# Minibinder variants against a beta-lactamase hydrolase-like protein

The target was the beta-lactamase hydrolase-like protein phosphatase-like domain-containing protein from Alphaproteobacteria.

Target sequence (possibly a single domain): MWPFRRRGRPRLRKIDDRFSVTGQIHPEDLPAIAEAGFRVLVCFLCDGEERGQPDFATIAAEAARLGLTARHIPVAGLPTTSQVTAFRRTLAEAEGPVLGWCRSGARARALHAMSRRPAVPGRA

Starting minibinder: MSEREKEERRVELIETIFDYMDEFADFFIMYVRNRDHGADYLVDEMRKFARMIAEKMRQLKAV

The predicted pose of the binder on its target:
């Protein structure tokens, strides 16, 4: 339980030169995110995970209004190979730092860690 | 560093520690739910968070 969280802008945590993570964001956070230099945003939440969570379409609409690109790679559980591939493509195509979010940033950080690993020949 | 700047630094460190603990909790849940599906790499991530939290606590103590 983290009762001491401050209200205000989401706290962005840089992972490397290309990728930062954060917890839940809302449409009103996007101008500050754009000011920080992010042009590509990736949501790893499934819609409806928590009360008060804006759905992806709401964030994507505000992102588009600000000229930002929003992608949706919803992860429920472990990231799949397909999701890791989609994330690698997003990083490769972005012209600047990418911001990823989920509830706390953990899923985004996990998917980023998997994206730096060689693909494991899979069981079908 | 002024007393005001020290207090601001302490608050920032405390908030960072809580962010990392929140991420750690989510990694732990992911690990428990997925341990039979190759989730062992999440143990390494949890260890990294434990080290990052300890480092921030040391920095907080030194302010």
């Amino acid at each position: 339980m983290w009762p001491f969280r401050r209200r205000g802008r989401p706290r962005l945590r840089k992972i490397d030169d290309r990728f930062s993570v954060t917890g839940q964001i809302h449409p009103e956070d996007l101008p500050a995110i754009a000011e920080a230099g992010f042009r590509v945003l990736v949501c790893f939440l499934c819609d409806g995970e928590e009360r008060g969570q804006p759905d992806f379409a709401t964030i994507a609409a505000e992102a588009a209004r600000l000229g930002l690109t929003a992608r949706h790679i919803p992860v429920a559980g472990l990231p799949t190979t397909s999701q890791v591939t989609a994330f690698r493509r997003t990083l490769a195509e972005a012209e600047g730092p990418v911001l990823g979010w989920c509830r706390s940033g953990a899923r985004a950080r996990a998917l980023h860690a998997m994206s730096r690993r060689p693909a494991v020949p899979g069981r079908a | 560093m002024s007393e005001r700047e020290k207090e601001e630094r302490r608050v920032e460190l405390i908030e960072t520690i809580f962010d990392y603990m929140d991420e750690f909790a989510d990694f732990f849940i992911m690990y428990v739910r997925n341990r039979d599906h190759g989730a062992d790499y999440l143990v390494d991530e949890m260890r990294k968070f434990a080290r990052m939290i300890a480092e921030k606590m040391r920095q907080l103590k030194a302010v």

Every structure and effect on binding here was a computational prediction, not a measurement.

## F27->R

When F27->R was modeled in the binder's first helix, the complex was greatly destabilized. F27 had rested against target A106 and A110, whereas the arginine variant could not be placed reliably. Those alanines offer a small nonpolar surface between target R107 and R109, probably a poor setting for another positive charge. The starting design remained the current lead.

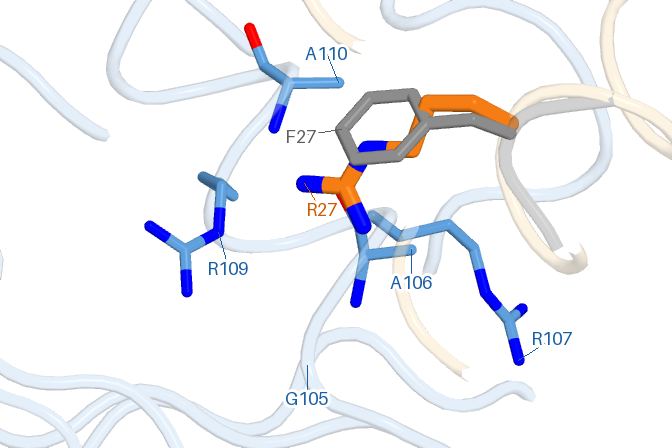
F27->R overlaid on the earlier pose, with the old side chain gray, the new one orange, and target G105, A106, R107, R109 and A110 blue. Throughout, dashed lines are the polar contacts of just the one model drawn; the text goes by what most predictions agree on, which may be fewer bonds.

## V11->I, F27->H and F49->P

One would have expected this variant to bind much more weakly than the current lead, and it was dropped. Binder V11 had no consistent partner, F27 had covered target A106 and A110, and F49 had met target R109. No dependable binding geometry emerged afterward. Histidine is more polar than phenylalanine, and proline could have distorted the second helix, but their effects were not separated.

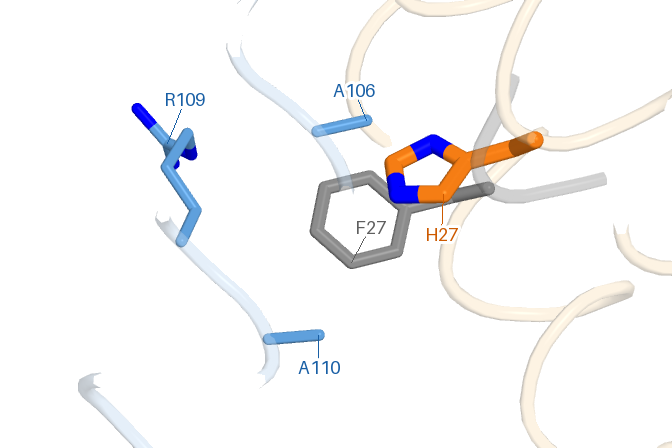
F27->H beside target A106, R109 and A110.

## E45->L

E45->L seemed to enhance predicted affinity greatly, and this variant became the current lead. The glutamate, in the binder's second helix, had only grazed target R109 and A113. Leucine settled onto target A110, as did binder Y41, while packing was lost between Y41 and target L78 and between binder D19 and target R11. The alanine-rich face of this target helix apparently suited a hydrophobic side chain better than a carboxylate without a salt bridge.

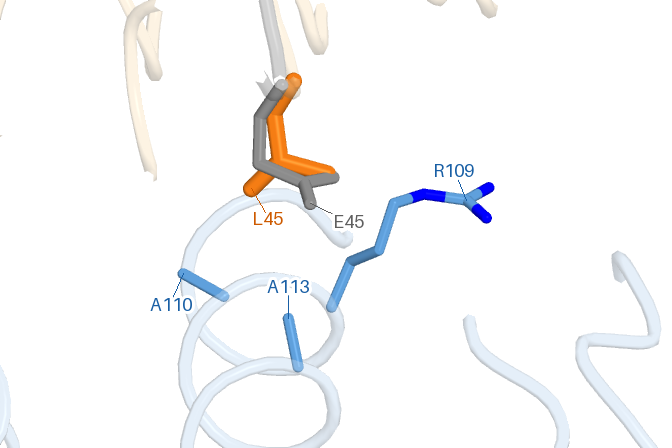
E45->L with target R109, A110 and A113.

## F27->L

The computed effect of F27->L on binding was detrimental, so the current lead stood. In that design, binder F27 reached target A106 and R109; leucine reached only A106. Binder D26 also lost its packing against A106, although Y20 and L45 picked up target R13 and A113, respectively. Leucine preserved the nonpolar character but may have covered the surface less fully than the ring.

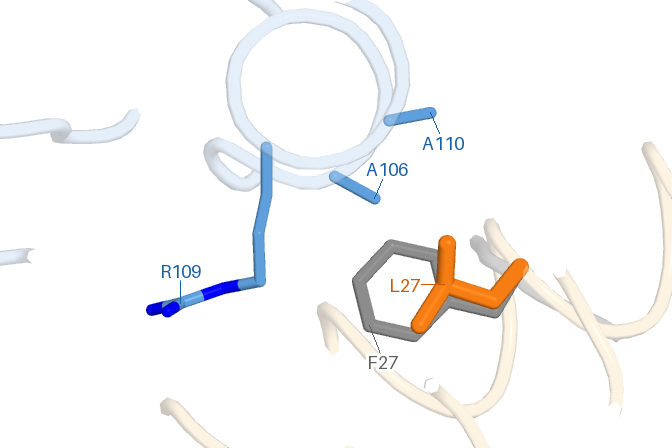
F27->L near target A106, R109 and A110.

## F49->V

Owing to F49->V, the modeled complex strengthened, and the change joined E45->L in the current lead. The phenylalanine in the second helix had lain against target R109, which valine scarcely reached. Elsewhere, binder E15 switched its salt bridge from target R5 to R11, and Y20 met target R13, while T16 and F18 lost contacts with target R11 and R5. Reduced local contact did not explain the gain; perhaps the smaller residue let the binder seat differently.

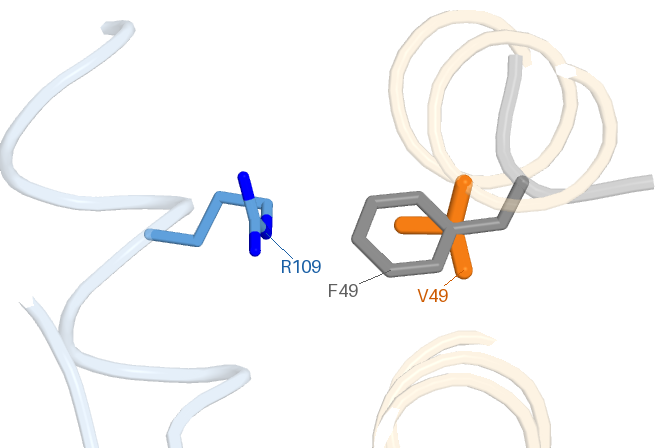
F49->V next to target R109.

## E15->K, F18->S and F27->P

When these three first-helix changes were modeled, the complex was severely destabilized, and none was kept. Binder E15 had formed a salt bridge with target R11, F18 had touched target W2, and F27 had covered target A106 and R109. The variant had no trustworthy placement. Charge reversal, loss of an aromatic ring and a proline within the helix were all plausible causes.

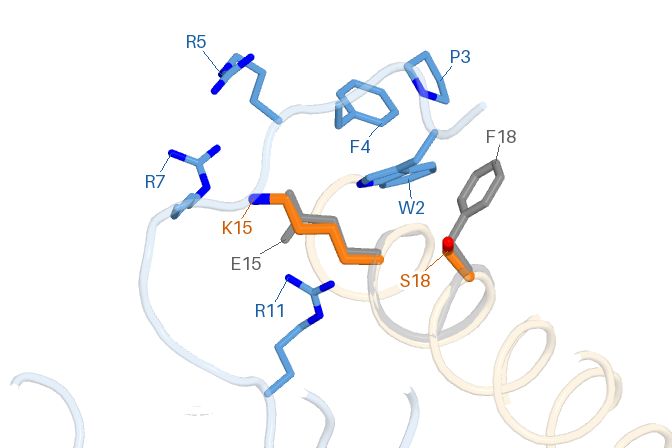
E15->K and F18->S overlaid on the earlier pose, near target W2, F4, R5 and R11.

## Y41->F

One would have expected the Y41->F variant to bind about as tightly as the current lead, which was retained. From the second helix, tyrosine had contacted target M114. Phenylalanine kept that contact and added target A113 and R117, while binder M30 lost target R107. The two side chains differ only by a hydroxyl, so that group probably contributed little.

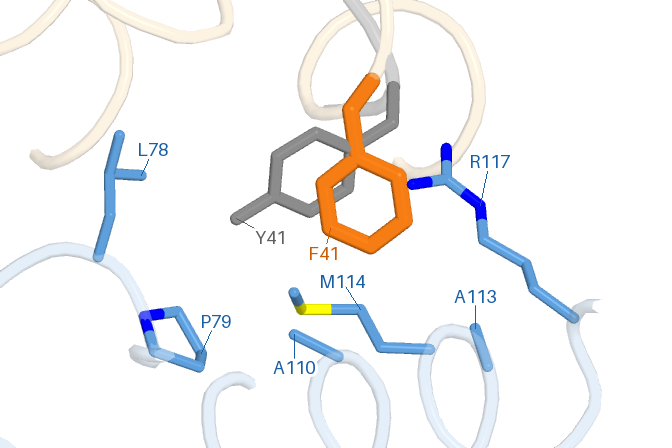
Y41->F among target L78, A110, A113, M114 and R117.

## T16->W, Y20->E and V49->D

Together these changes seemed to diminish predicted affinity sharply, and they were set aside. Binder T16 had only brushed target R11, whereas tryptophan lay against R11 and R13. E20 replaced tyrosine's packing on target R13 with a salt bridge, and D49 paired with target R109, which valine had hardly touched.

However, binder D19 lost both its salt bridge and its packing with target R13. E20 may have competed for that arginine, or D49 may have been costly to shield from water. New salt bridges did not guarantee a better prediction.

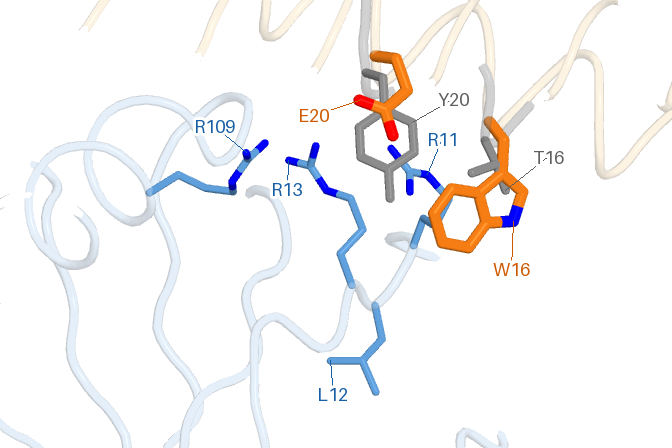
T16->W and Y20->E with target R11, L12, R13 and R109.

## D19->T, M30->D and L45->M

The predicted effect of this combination on binding was strongly detrimental, leaving the current lead in place. Binder D19 had bridged target R11 and R13, M30 had leaned on target R107, and L45 had covered target A110. The new arrangement was too uncertain to interpret. Removing the charge at position 19 and the nonpolar chain at 30 could both have contributed.

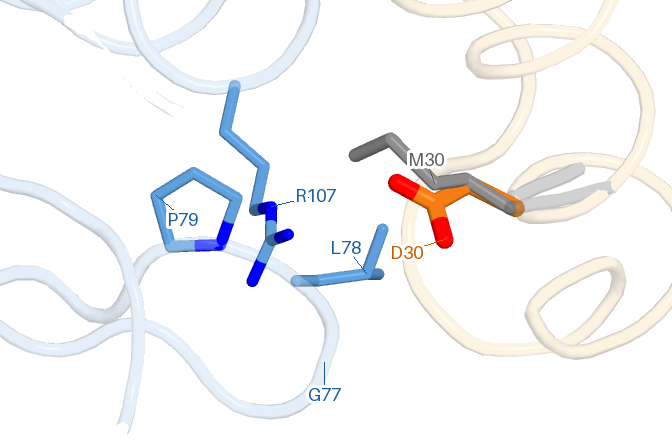
M30->D overlaid on the earlier pose, beside target G77, L78, P79 and R107.

## E15->R, E23->K and Y41->I

Owing to these changes, the computed complex weakened greatly, and the variant was discarded. Binder E15 had paired with target R11, E23 with target R13 and R109, and Y41 had touched target M114. No convincing bound position remained. Two acids had become bases facing arginines, making repulsion a likely explanation, though isoleucine's share was unknown.

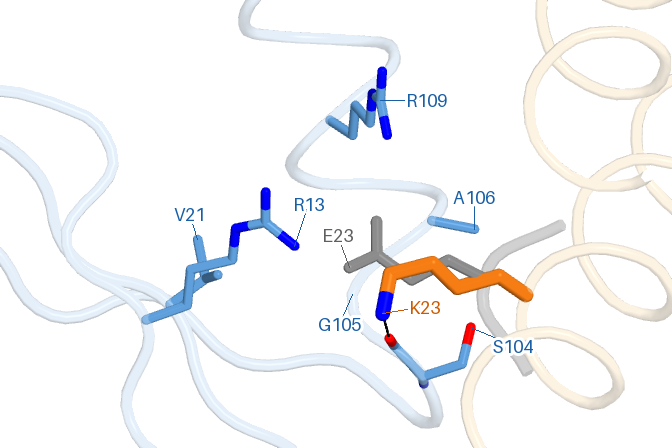
E23->K among target R13, S104, G105, A106 and R109.

## E15->Y, D22->S and D26->Y

When these replacements of three first-helix acids were modeled, the complex was markedly destabilized, and the current lead held. Binder Y15 lay against target F4 and R11 but lacked glutamate's salt bridge to R11. Position 22 made only glancing contacts before and after. D26 had formed a salt bridge with target R103 and a hydrogen bond with S104; tyrosine instead hydrogen-bonded to the target's G77 backbone and touched A106 and R107. The added packing apparently could not make up for the lost charges.

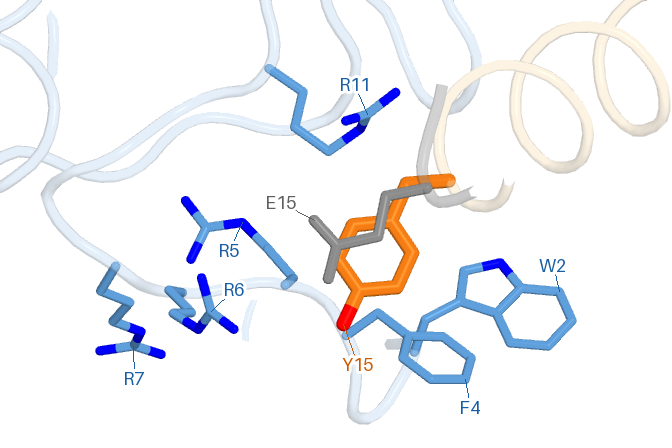
E15->Y near target W2, F4, R5 and R11.

## F18->Y, E23->Q and Y41->I

One would have expected this variant to bind far more weakly than the current lead, and it was not adopted. Binder position 18 lost target W2, while I41 added target A113 and R117 to the existing M114 contact. Q23 hydrogen-bonded to target R109 and the S104 backbone but lacked glutamate's salt bridges to R13 and R109. Losing that charge was a plausible cause, although no variant tested it alone.

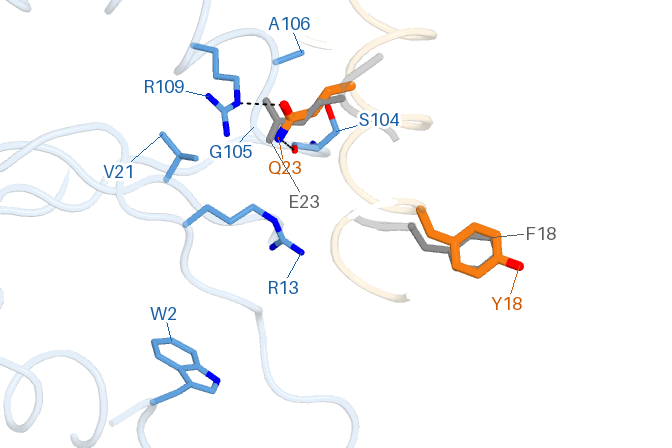
E23->Q and F18->Y with target W2, R13, S104 and R109.

## F18->I, D22->P and M30->V

This set seemed to diminish modeled affinity severely and was not carried forward. Binder F18 and M30 had contacted target W2 and R107, respectively, while D22 had skimmed target R103 and S104. The variant could not be positioned with confidence. Proline lacks the backbone hydrogen that a helix needs, and beta-branched isoleucine and valine are modest helix formers, so the first helix itself may have suffered.

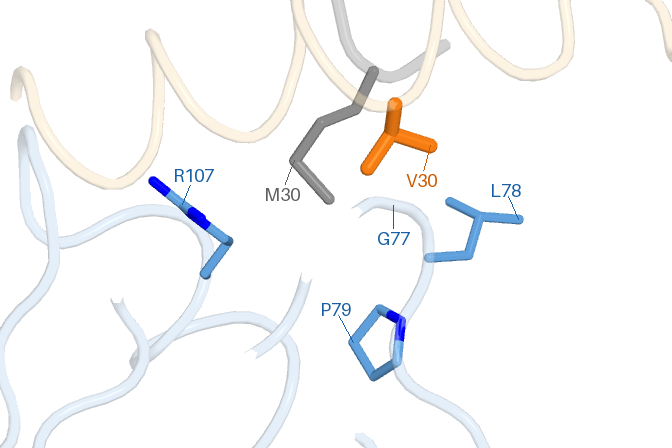
M30->V overlaid on the earlier pose, near target G77, L78, P79 and R107.

## F18->A

The computed effect of F18->A on binding was roughly neutral, and the current lead kept F18. Alanine gave up the ring's contact with target W2, while binder A39 and L45 gained target L78 and A113, respectively. The aromatic contact near the target's N-terminus was therefore probably dispensable, or readily offset.

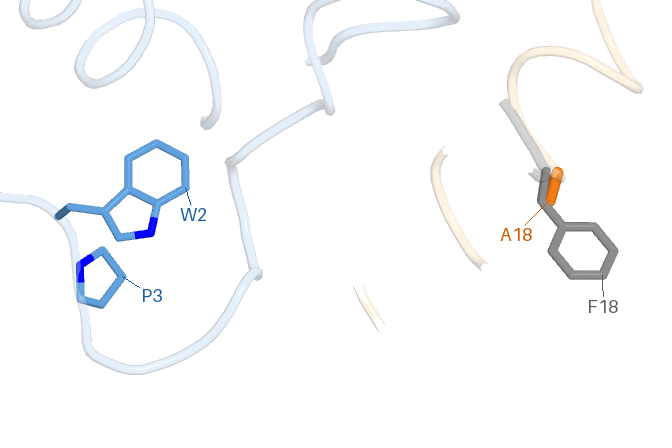
F18->A beside target W2 and P3.

## D26->V

Owing to D26->V, the predicted complex weakened greatly, so aspartate stayed. Valine touched target A106 but could form neither the salt bridge to R103 nor the hydrogen bond to S104, and binder M30 lost target R107. As a single change, this gave clearer evidence that the target loop favored a charged, hydrogen-bonding partner here, consistent with the earlier variant containing Y26.

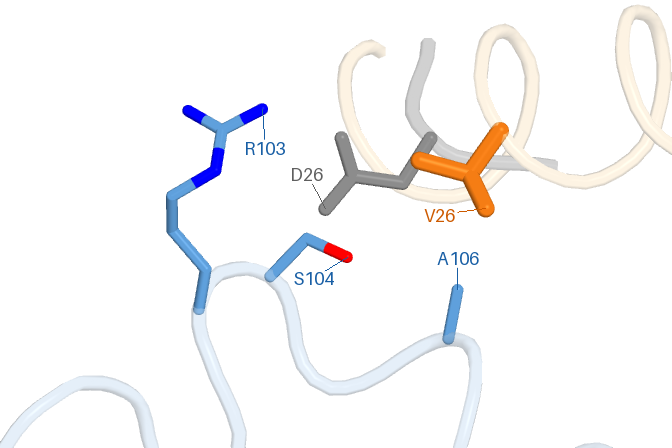
D26->V with target R103, S104 and A106.

## E15->G, F27->L and H37->Q

When these changes were modeled together, the complex was stabilized, and all three entered the current lead. Binder G15 traded glutamate's salt bridge for a hydrogen bond from its own backbone to target R11. L27 kept target A106 but lost R109, and loop position 37 still only grazed target L78. Binder E12 gained packing on target R11, and D22 gained a salt bridge to target R103 and packing on S104, which binder E23 gave up.

F27->L alone had been unfavorable while F49 was present, so its cost may have been outweighed or have depended on its surroundings. No single change could be credited.

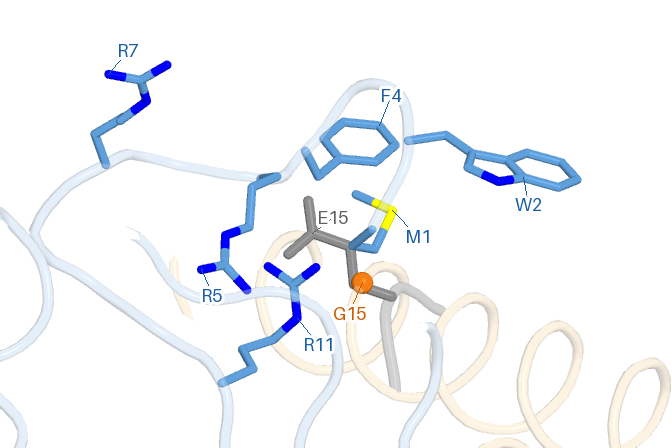
E15->G near target W2, F4, R5 and R11.

## The final design

The best design carried E15->G, F27->L, H37->Q, E45->L and F49->V. Its interface was modeled with confidence, and it was predicted to bind far better than the start.

Final sequence: MSEREKEERRVELIGTIFDYMDEFADLFIMYVRNRDQGADYLVDLMRKVARMIAEKMRQLKAV

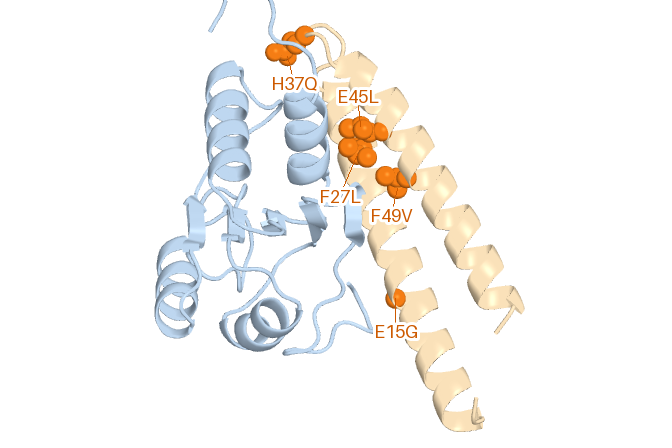
The whole final complex, with the target pale blue, the binder pale orange and the side chains that differ from the start as orange spheres.

## What the predictions favored

The predictions favored acidic side chains along the binder's first helix, facing the target's arginines. Binder D19 paired with target R11 and R13, E23 with target R13 and R109, and D22 and D26 with target R103. Support was most direct for D26, since the others were changed only in combinations.

Beside these acids, the target helix favored nonpolar partners. Leucine at binder position 45, over target A110, gave the largest predicted gain from a single change. Position 27 suited a hydrophobic residue against target A106, with phenylalanine ahead of leucine in the only direct comparison. Position 49 favored valine over phenylalanine, position 41 accepted tyrosine or phenylalanine against target M114, and M30 remained against target R107. The ring at binder position 18 and the acid at 15 appeared dispensable.

The predictions argued against arginine at binder position 27 and against trading D26's polar bonds for packing. Less directly, they disfavored prolines within the helices, bases facing target arginines, loss of the charge at 19 or 23, and extra acids at 20 and 49.